# Designing a minibinder for the strand edge of prefoldin subunit beta

An exposed beta strand poses a double chemical problem: its backbone needs hydrogen-bond partners, and the side chains around it need neighbours of suitable shape and polarity. On archaeal prefoldin subunit beta, the target here, such a strand lies beside helices that mix nonpolar and charged residues. All structures and binding outcomes below come from computation, not measurement.

Target sequence: MQPSPQDLPPEAQDKIQKLQKQKRKLEQIGEQKNRFKAEDKRLEEGIKALDEADEDKEVFKVVGPVGIKSNREDLKEELSEKKERIKSEIESMENKENEIRESAKENQSKLREMMAGGKGMS

Starting binder, 78 residues: GPENRIGVLLVDADDKEAAVRDIARFVAKHTKNPRVRARLERVAAKGNPRELVRELRRGQREGDPVATVVLPLAEALQ

Predicted starting complex, target first:
């Protein structure tokens, strides 16, 4: 039977709290990363549509409440640049996730050592 | 964010029936309201400019932002 968190030494309780904060941060980053991935997919679909469109189609950029007649090649370039920026943002978030996971691994190992030492002391 | 989102709308310049389908399909793809989606899918299948405008105005009254943004383009087809 494992002790409840409130029965643990203050140092072990601090590690548990830190692990909980790290878990919440990873969830936040994951949610934001998913939103960027969905936008990346929408941009990819837009670029594909521009590539496949017949020459006799008018191109409109839709931003908020406004449809703006646009040039096919200029809009494709704009979407591609935004896609590259989103790719860079996703890579940054993945790096941050990796840093947090490495720190969480270390905290988890230290917590396990504290739990094992506590059992040996009683 | 949503305010920076760029949508691509491709509308046939010469064929009104194709233009109706292009606009209707765009709304059906991007709306979050399944009732608007179903109605605009029907317009995409066999609608005309009057029916497109009617359904977009209905979507606008229901608060659909996608129907609202494309309504002026559809009205230009009439």
């Amino acid at each position: 039977m494992q002790p409840s968190p409130q029965d643990l030494p203050p140092e072990a309780q601090d590690k548990i709290q830190k692990l909980q904060k790290q878990k919440r941060k990873l969830e936040q980053i994951g949610e934001q990363k998913n939103r960027f991935k969905a936008e990346d997919k929408r941009l990819e679909e837009g670029i594909k549509a521009l590539d496949e469109a017949d020459e006799d189609k008018e191109v409109f950029k839709v931003v908020g409440p406004v449809g703006i007649k646009s040039n096919r090649e200029d809009l494709k370039e704009e979407l591609s640049e935004k896609k590259e920026r989103i790719k860079s943002e996703i890579e940054s978030m993945e790096n941050k996730e990796n840093e947090i996971r490495e720190s969480a691994k270390e905290n988890q190992s230290k917590l396990r050592e504290m739990m094992a030492g506590g059992k040996g002391m009683s | 964010g949503p305010e920076n989102r760029i949508g691509v709308l491709l509308v046939d310049a010469d064929d009104k029936e194709a233009a109706v389908r292009d606009i209707a399909r765009f709304v059906a793809k991007h709306t979050k309201n399944p009732r608007v989606r179903a109605r605009l899918e029907r317009v995409a299948a066999k609608g005309n400019p009057r029916e497109l405008v009617r359904e977009l105005r209905r979507g606008q009254r229901e608060g659909d932002p996608v129907a609202t943004v494309v309504l002026p383009l559809a009205e230009a087809l009439q």

Each design mutates the reference, meaning the best binder so far, and is compared with it. The starting binder is the first reference.

## The binder's strand and an outlying loop

What happens on mutating valine 11 to methionine in the strand and leucine 73 to proline in helix 4?

Result: Predicted affinity falls sharply, and the binder has no reliable placement. In the reference, both residues rest against target Phe60, and Val11 shares a backbone hydrogen bond with target Glu58. Proline may disrupt the helix, but its effect cannot be separated from methionine's.

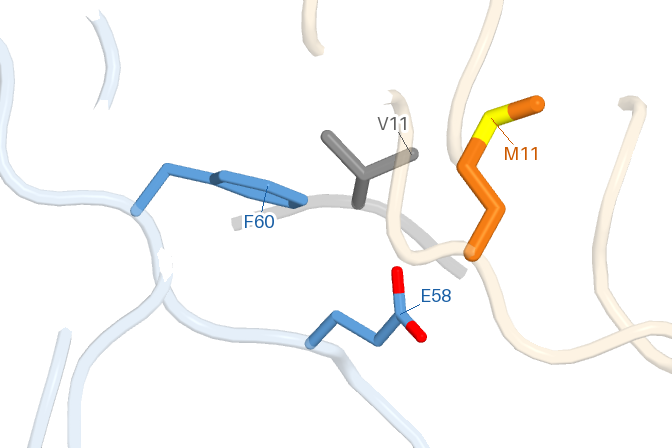
Valine 11 to methionine, overlaid on the reference pose near target Glu58 and Phe60, with the old side chain gray, the new one orange and target residues blue. Here and below, any dashes link polar atoms that lie close in one sampled model; the discussion ignores those that don't recur across predictions.

What does lysine 32 to glutamate do in a binder loop?

Result: The mutation is predicted to strengthen binding, and this design becomes the reference. Neither residue keeps in touch with the target, so contacts do not explain the gain.

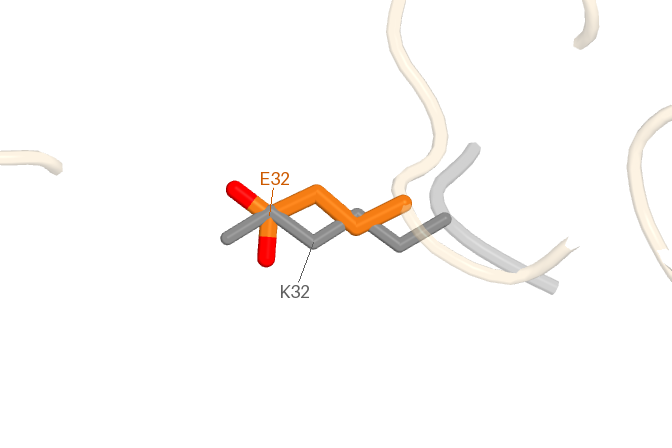
Lysine 32 to glutamate, with no target residue near enough to draw.

## Helix 4 and the target's turn

How does the binder fare with proline 49 to leucine in helix 3 and valine 69 to alanine in helix 4?

Result: Predicted affinity rises, and both mutations join Glu32 in the reference. Position 49 has no lasting target contact before or after. Ala69 gives up valine's contact with target Val62 but stays against target Pro65 and Val66. The binder's own Pro65 now meets target Gly64 and Pro65, and binder Thr68 also reaches that target proline, while binder Lys29 loses its salt bridge to target Glu45.

A smaller side chain may let helix 4 settle against the turn, though Leu49 could also contribute through the fold.

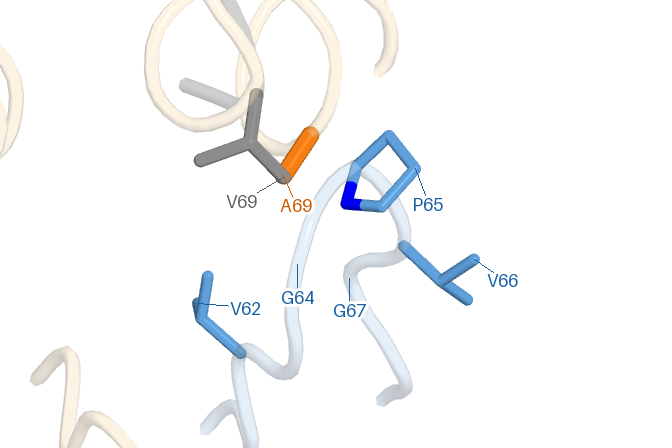
Valine 69 to alanine beside target Val62, Pro65 and Val66.

What follows from alanine 69 to phenylalanine?

Result: Binding is predicted to weaken greatly, so Ala69 stays. The ring adds contacts with target Val62 and Gly67, but binder Pro65 and Thr68 lose theirs at the turn, and binder Asp12 approaches the like-charged target Asp56. The extra bulk probably props the helix away.

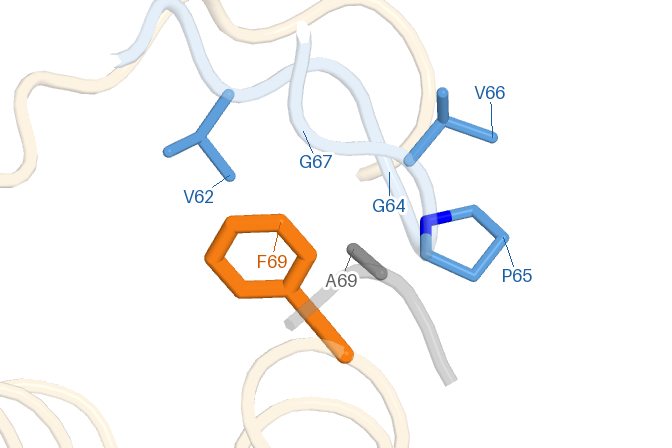
Alanine 69 to phenylalanine among target Val62, Pro65, Val66 and Gly67.

What about valine 66 to leucine with threonine 68 to lysine, both in binder helix 4?

Result: Predicted affinity hardly moves, and the reference stands. Leu66 only grazes target Gly64, as valine does, and also brushes target Val62. Lys68 preserves threonine's contact with target Pro65.

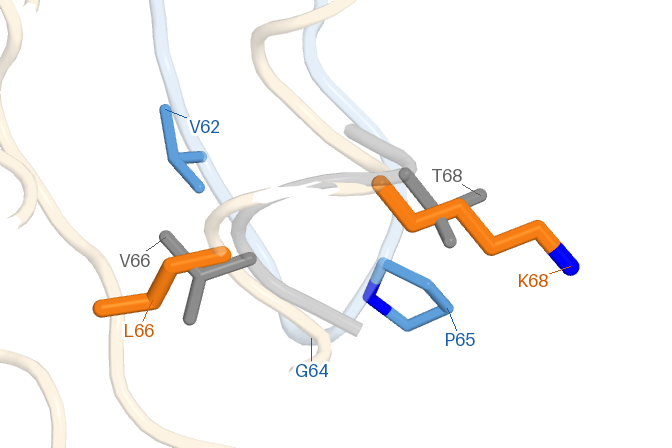
Threonine 68 to lysine and valine 66 to leucine near target Val62, Gly64 and Pro65.

## The paired strands and helix 1

What is the effect of alanine 13 to arginine, in the loop after the strand, with aspartate 22 to glutamate in helix 1?

Result: The pair leaves predicted binding about the same and is not kept. Ala13 only skims the target, whereas Arg13 forms a salt bridge with target Glu58. It also nears positive target Lys69, which may offset the attraction. Either acid at position 22 pairs with target Lys57.

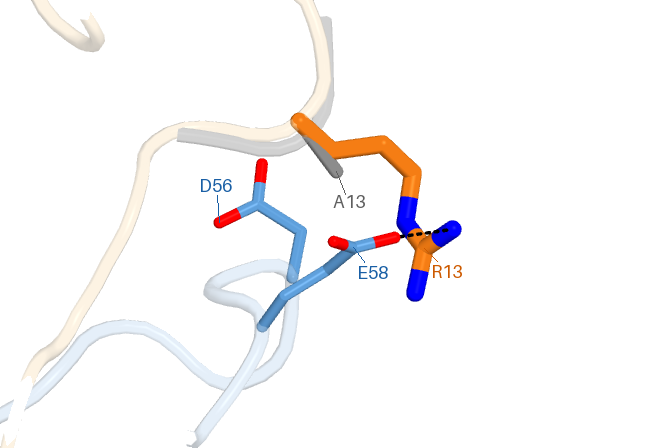
Alanine 13 to arginine beside target Asp56 and Glu58.

How does the strand respond to glycine 7 to histidine?

Result: Predicted affinity holds steady, and Gly7 remains. Both residues hydrogen-bond to target Val62 backbone to backbone, an interaction that needs no particular side chain.

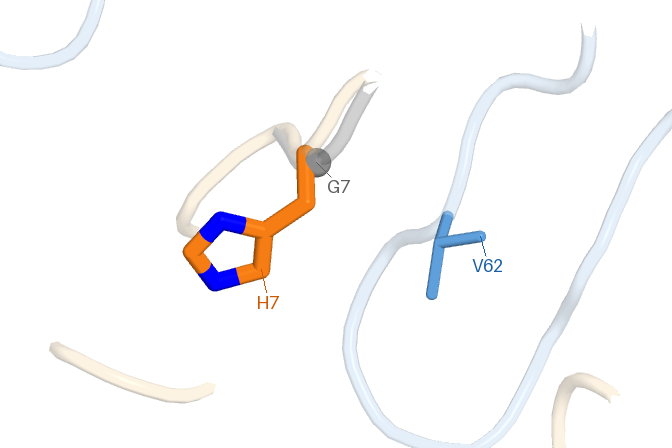
Glycine 7 to histidine next to target Val62.

What does phenylalanine 26 to leucine do in helix 1?

Result: This mutation is predicted to weaken binding severely. Phe26 lies against target Val62, while the leucine design has no dependable bound arrangement. Leucine is also nonpolar, so the ring's size or flat shape probably matters, either at the interface or within the binder.

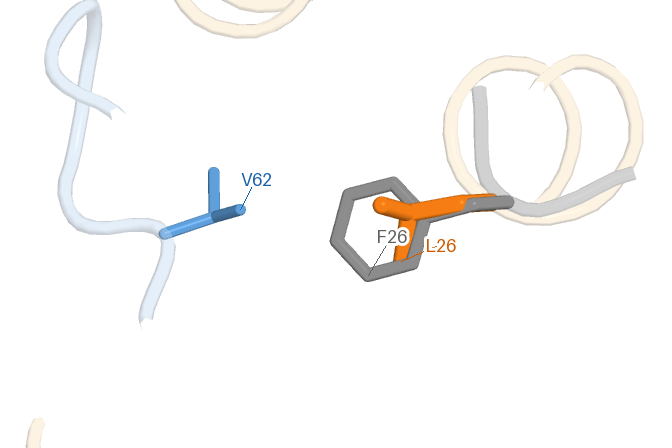
Phenylalanine 26 to leucine, overlaid on the reference pose beside target Val62.

And what of leucine 10 to glycine in the strand, together with phenylalanine 26 to histidine?

Result: Predicted affinity falls steeply, leaving the complex uncertain. Leu10 covers target Ala49, Ala53 and Val59, which glycine has no side chain to do. Histidine offers target Val62 a smaller, more polar ring than phenylalanine. Either mutation could be responsible.

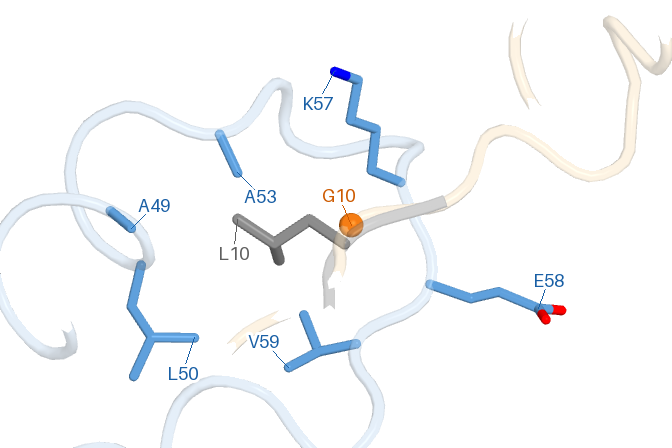
Leucine 10 to glycine near target Ala49, Ala53 and Val59.

What comes of pairing glycine 7 to valine with alanine 13 to tyrosine?

Result: The combination is predicted to weaken binding. Val7 keeps the backbone bond to target Val62, Tyr13 leans on target Glu58 and Phe60, and binder Ala69 gains a backbone bond to target Pro65. However, binder Leu9 stops packing against target Phe60, and binder Asp22 loses its salt bridge to target Lys57. These losses may outweigh the gains, although neither mutation can be singled out.

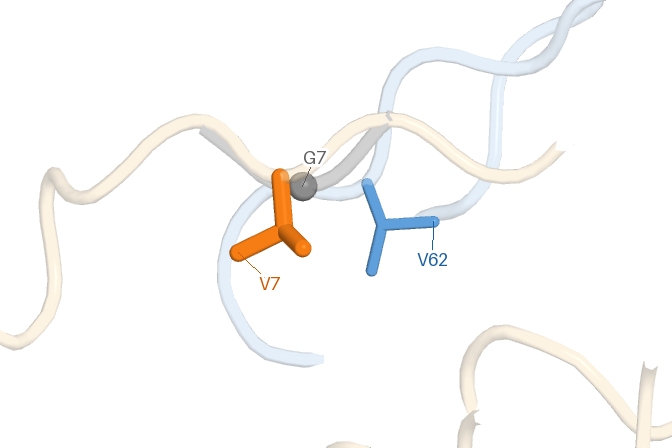
Glycine 7 to valine beside target Val62.

## The two faces of the binder's strand

What happens with valine 8 to asparagine in the strand and alanine 69 to valine in helix 4?

Result: Predicted affinity falls a long way, with no trustworthy placement of the binder. Val8 nestles among target Gly46, Leu50 and Leu75, a nonpolar patch ill suited to an amide. Val69, facing the target's turn, permits a defined complex in the starting binder, so suspicion falls mainly on Asn8.

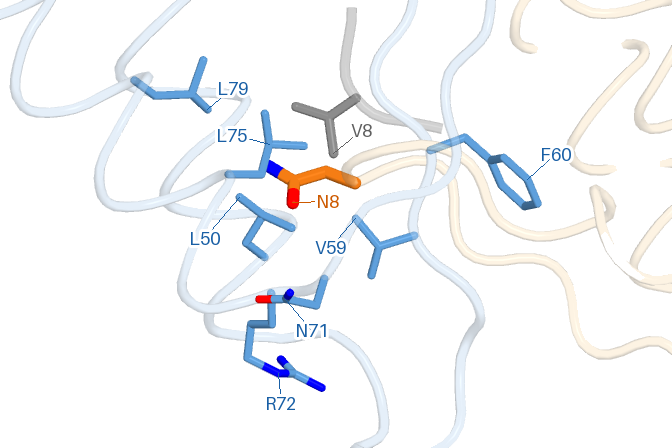
Valine 8 to asparagine, overlaid on the reference pose near target Leu50, Val59 and Leu75.

On the strand's other face, what does valine 11 to aspartate do?

Result: Binding is predicted to weaken drastically, and no clear binding mode emerges. Val11 pairs with the backbone of target Glu58 and touches target Phe60. Aspartate would put a negative charge beside an acid and a nonpolar ring, probably a poor match for both.

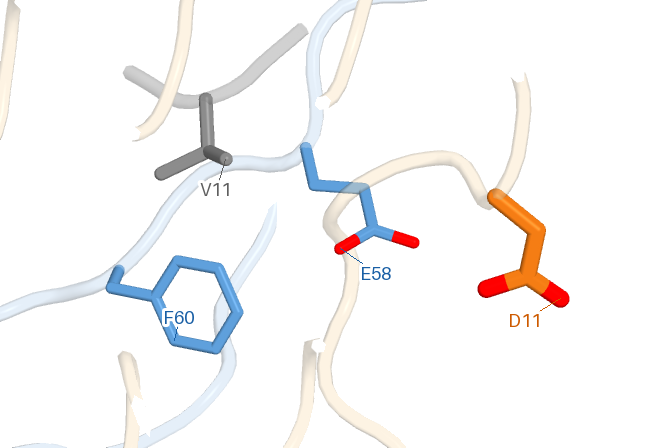
Valine 11 to aspartate, overlaid on the reference pose near target Glu58 and Phe60.

How does valine 8 to serine fare by itself?

Result: There is a large fall in predicted affinity, and the binder's position becomes uncertain. Small, polar serine is unlikely to replace valine against target Gly46, Leu50 and Leu75. Like the asparagine design, this suggests a need for a nonpolar side chain here.

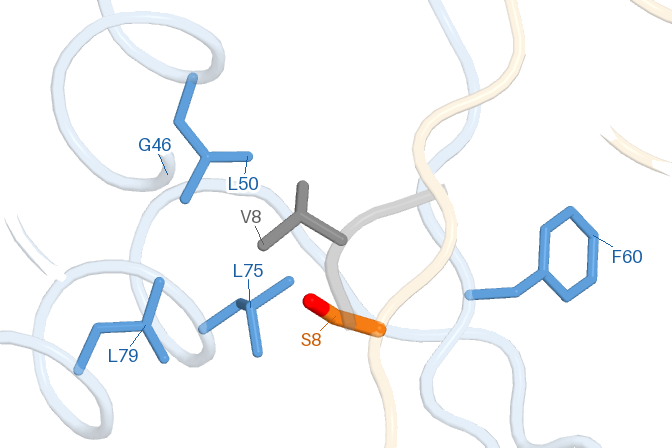
Valine 8 to serine among target Gly46, Leu50 and Leu75.

## The flanks of the paired strands

What follows from arginine 5 to tryptophan, in the loop before the strand, with leucine 73 to tyrosine in helix 4?

Result: Predicted affinity falls. Trp5 removes a positive charge near target Arg42 and spreads across target Glu39, Arg42, Leu43, Lys61 and Leu79, while Tyr73 still meets target Phe60. Binder Asn4 and Ile6 gain backbone bonds to target Gly64 and Val62, respectively. Yet Ile6 trades its packing against target Lys61, Glu78 and Leu79 for Val62. That shift or the bulkier Tyr73 may account for the loss.

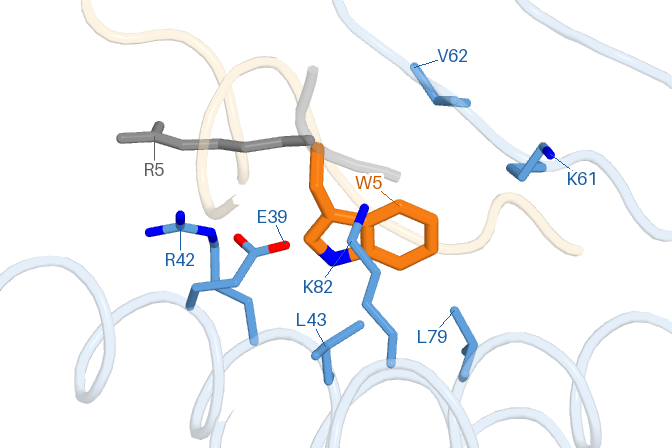
Arginine 5 to tryptophan near target Glu39, Arg42, Leu43, Lys61 and Leu79.

What does leucine 73 to valine do alone?

Result: Predicted binding is essentially unchanged, and Leu73 is retained. Valine also reaches target Phe60, suggesting that a smaller aliphatic side chain suffices.

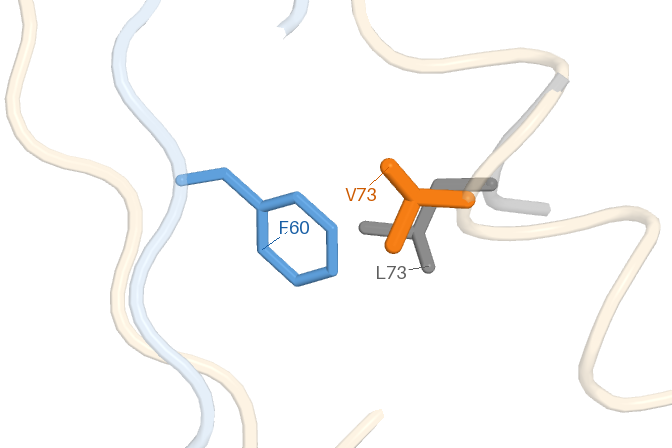
Leucine 73 to valine against target Phe60.

How do glutamate 3 to glutamine in the opening loop and glycine 7 to tryptophan in the strand fare together?

Result: Predicted affinity stays about level, so neither is adopted. Either residue at position 3 only brushes target Val63 and Gly64. Trp7 keeps the backbone bond to target Val62 and adds contact with target Arg42, while binder Pro65 loses touch with target Gly64, possibly an even exchange.

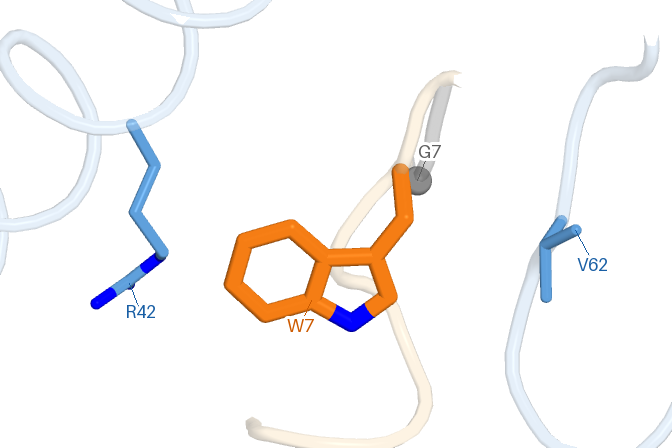
Glycine 7 to tryptophan beside target Arg42 and Val62.

## The whole interface

The best design overall carries lysine 32 to glutamate, proline 49 to leucine and valine 69 to alanine. Its interface is confidently modelled, and its predicted binding is far stronger than that of the starting binder.

Final sequence: GPENRIGVLLVDADDKEAAVRDIARFVAKHTENPRVRARLERVAAKGNLRELVRELRRGQREGDPVATAVLPLAEALQ

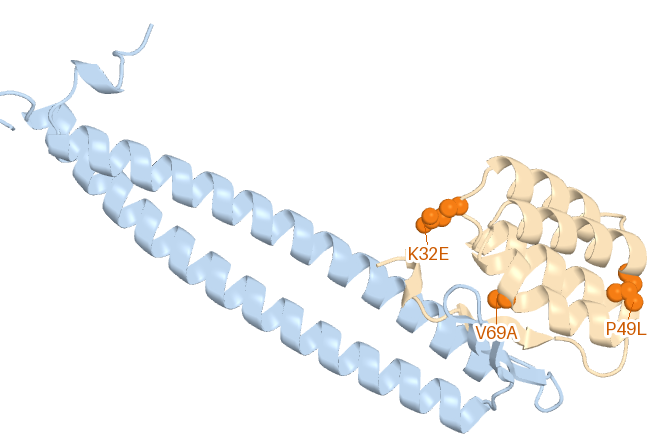
The final complex, with the target pale blue, the binder pale orange and side chains that differ from the start as orange spheres.

The predictions favor a binder strand whose positions 7, 9 and 11 pair with the backbones of target Val62, Phe60 and Glu58. Nonpolar side chains line both faces: binder Val8 and Leu10 point toward the target's helices, and Leu9 and Val11 toward target Phe60. Position 7 accepts histidine or tryptophan without predicted benefit.

Around that strand, the favored binder has phenylalanine at 26 against target Val62, leucine or valine at 73 against target Phe60, and an acid at 22 near target Lys57. A small residue at 69 appears to let helix 4 meet the target's turn. The predictions argue against polar or charged residues at 8 and 11, a smaller side chain at 26 and a bulky ring at 69. Less certainly, because they are tested only alongside other mutations, they also disfavor glycine at 10, tryptophan at 5, and proline or tyrosine at 73.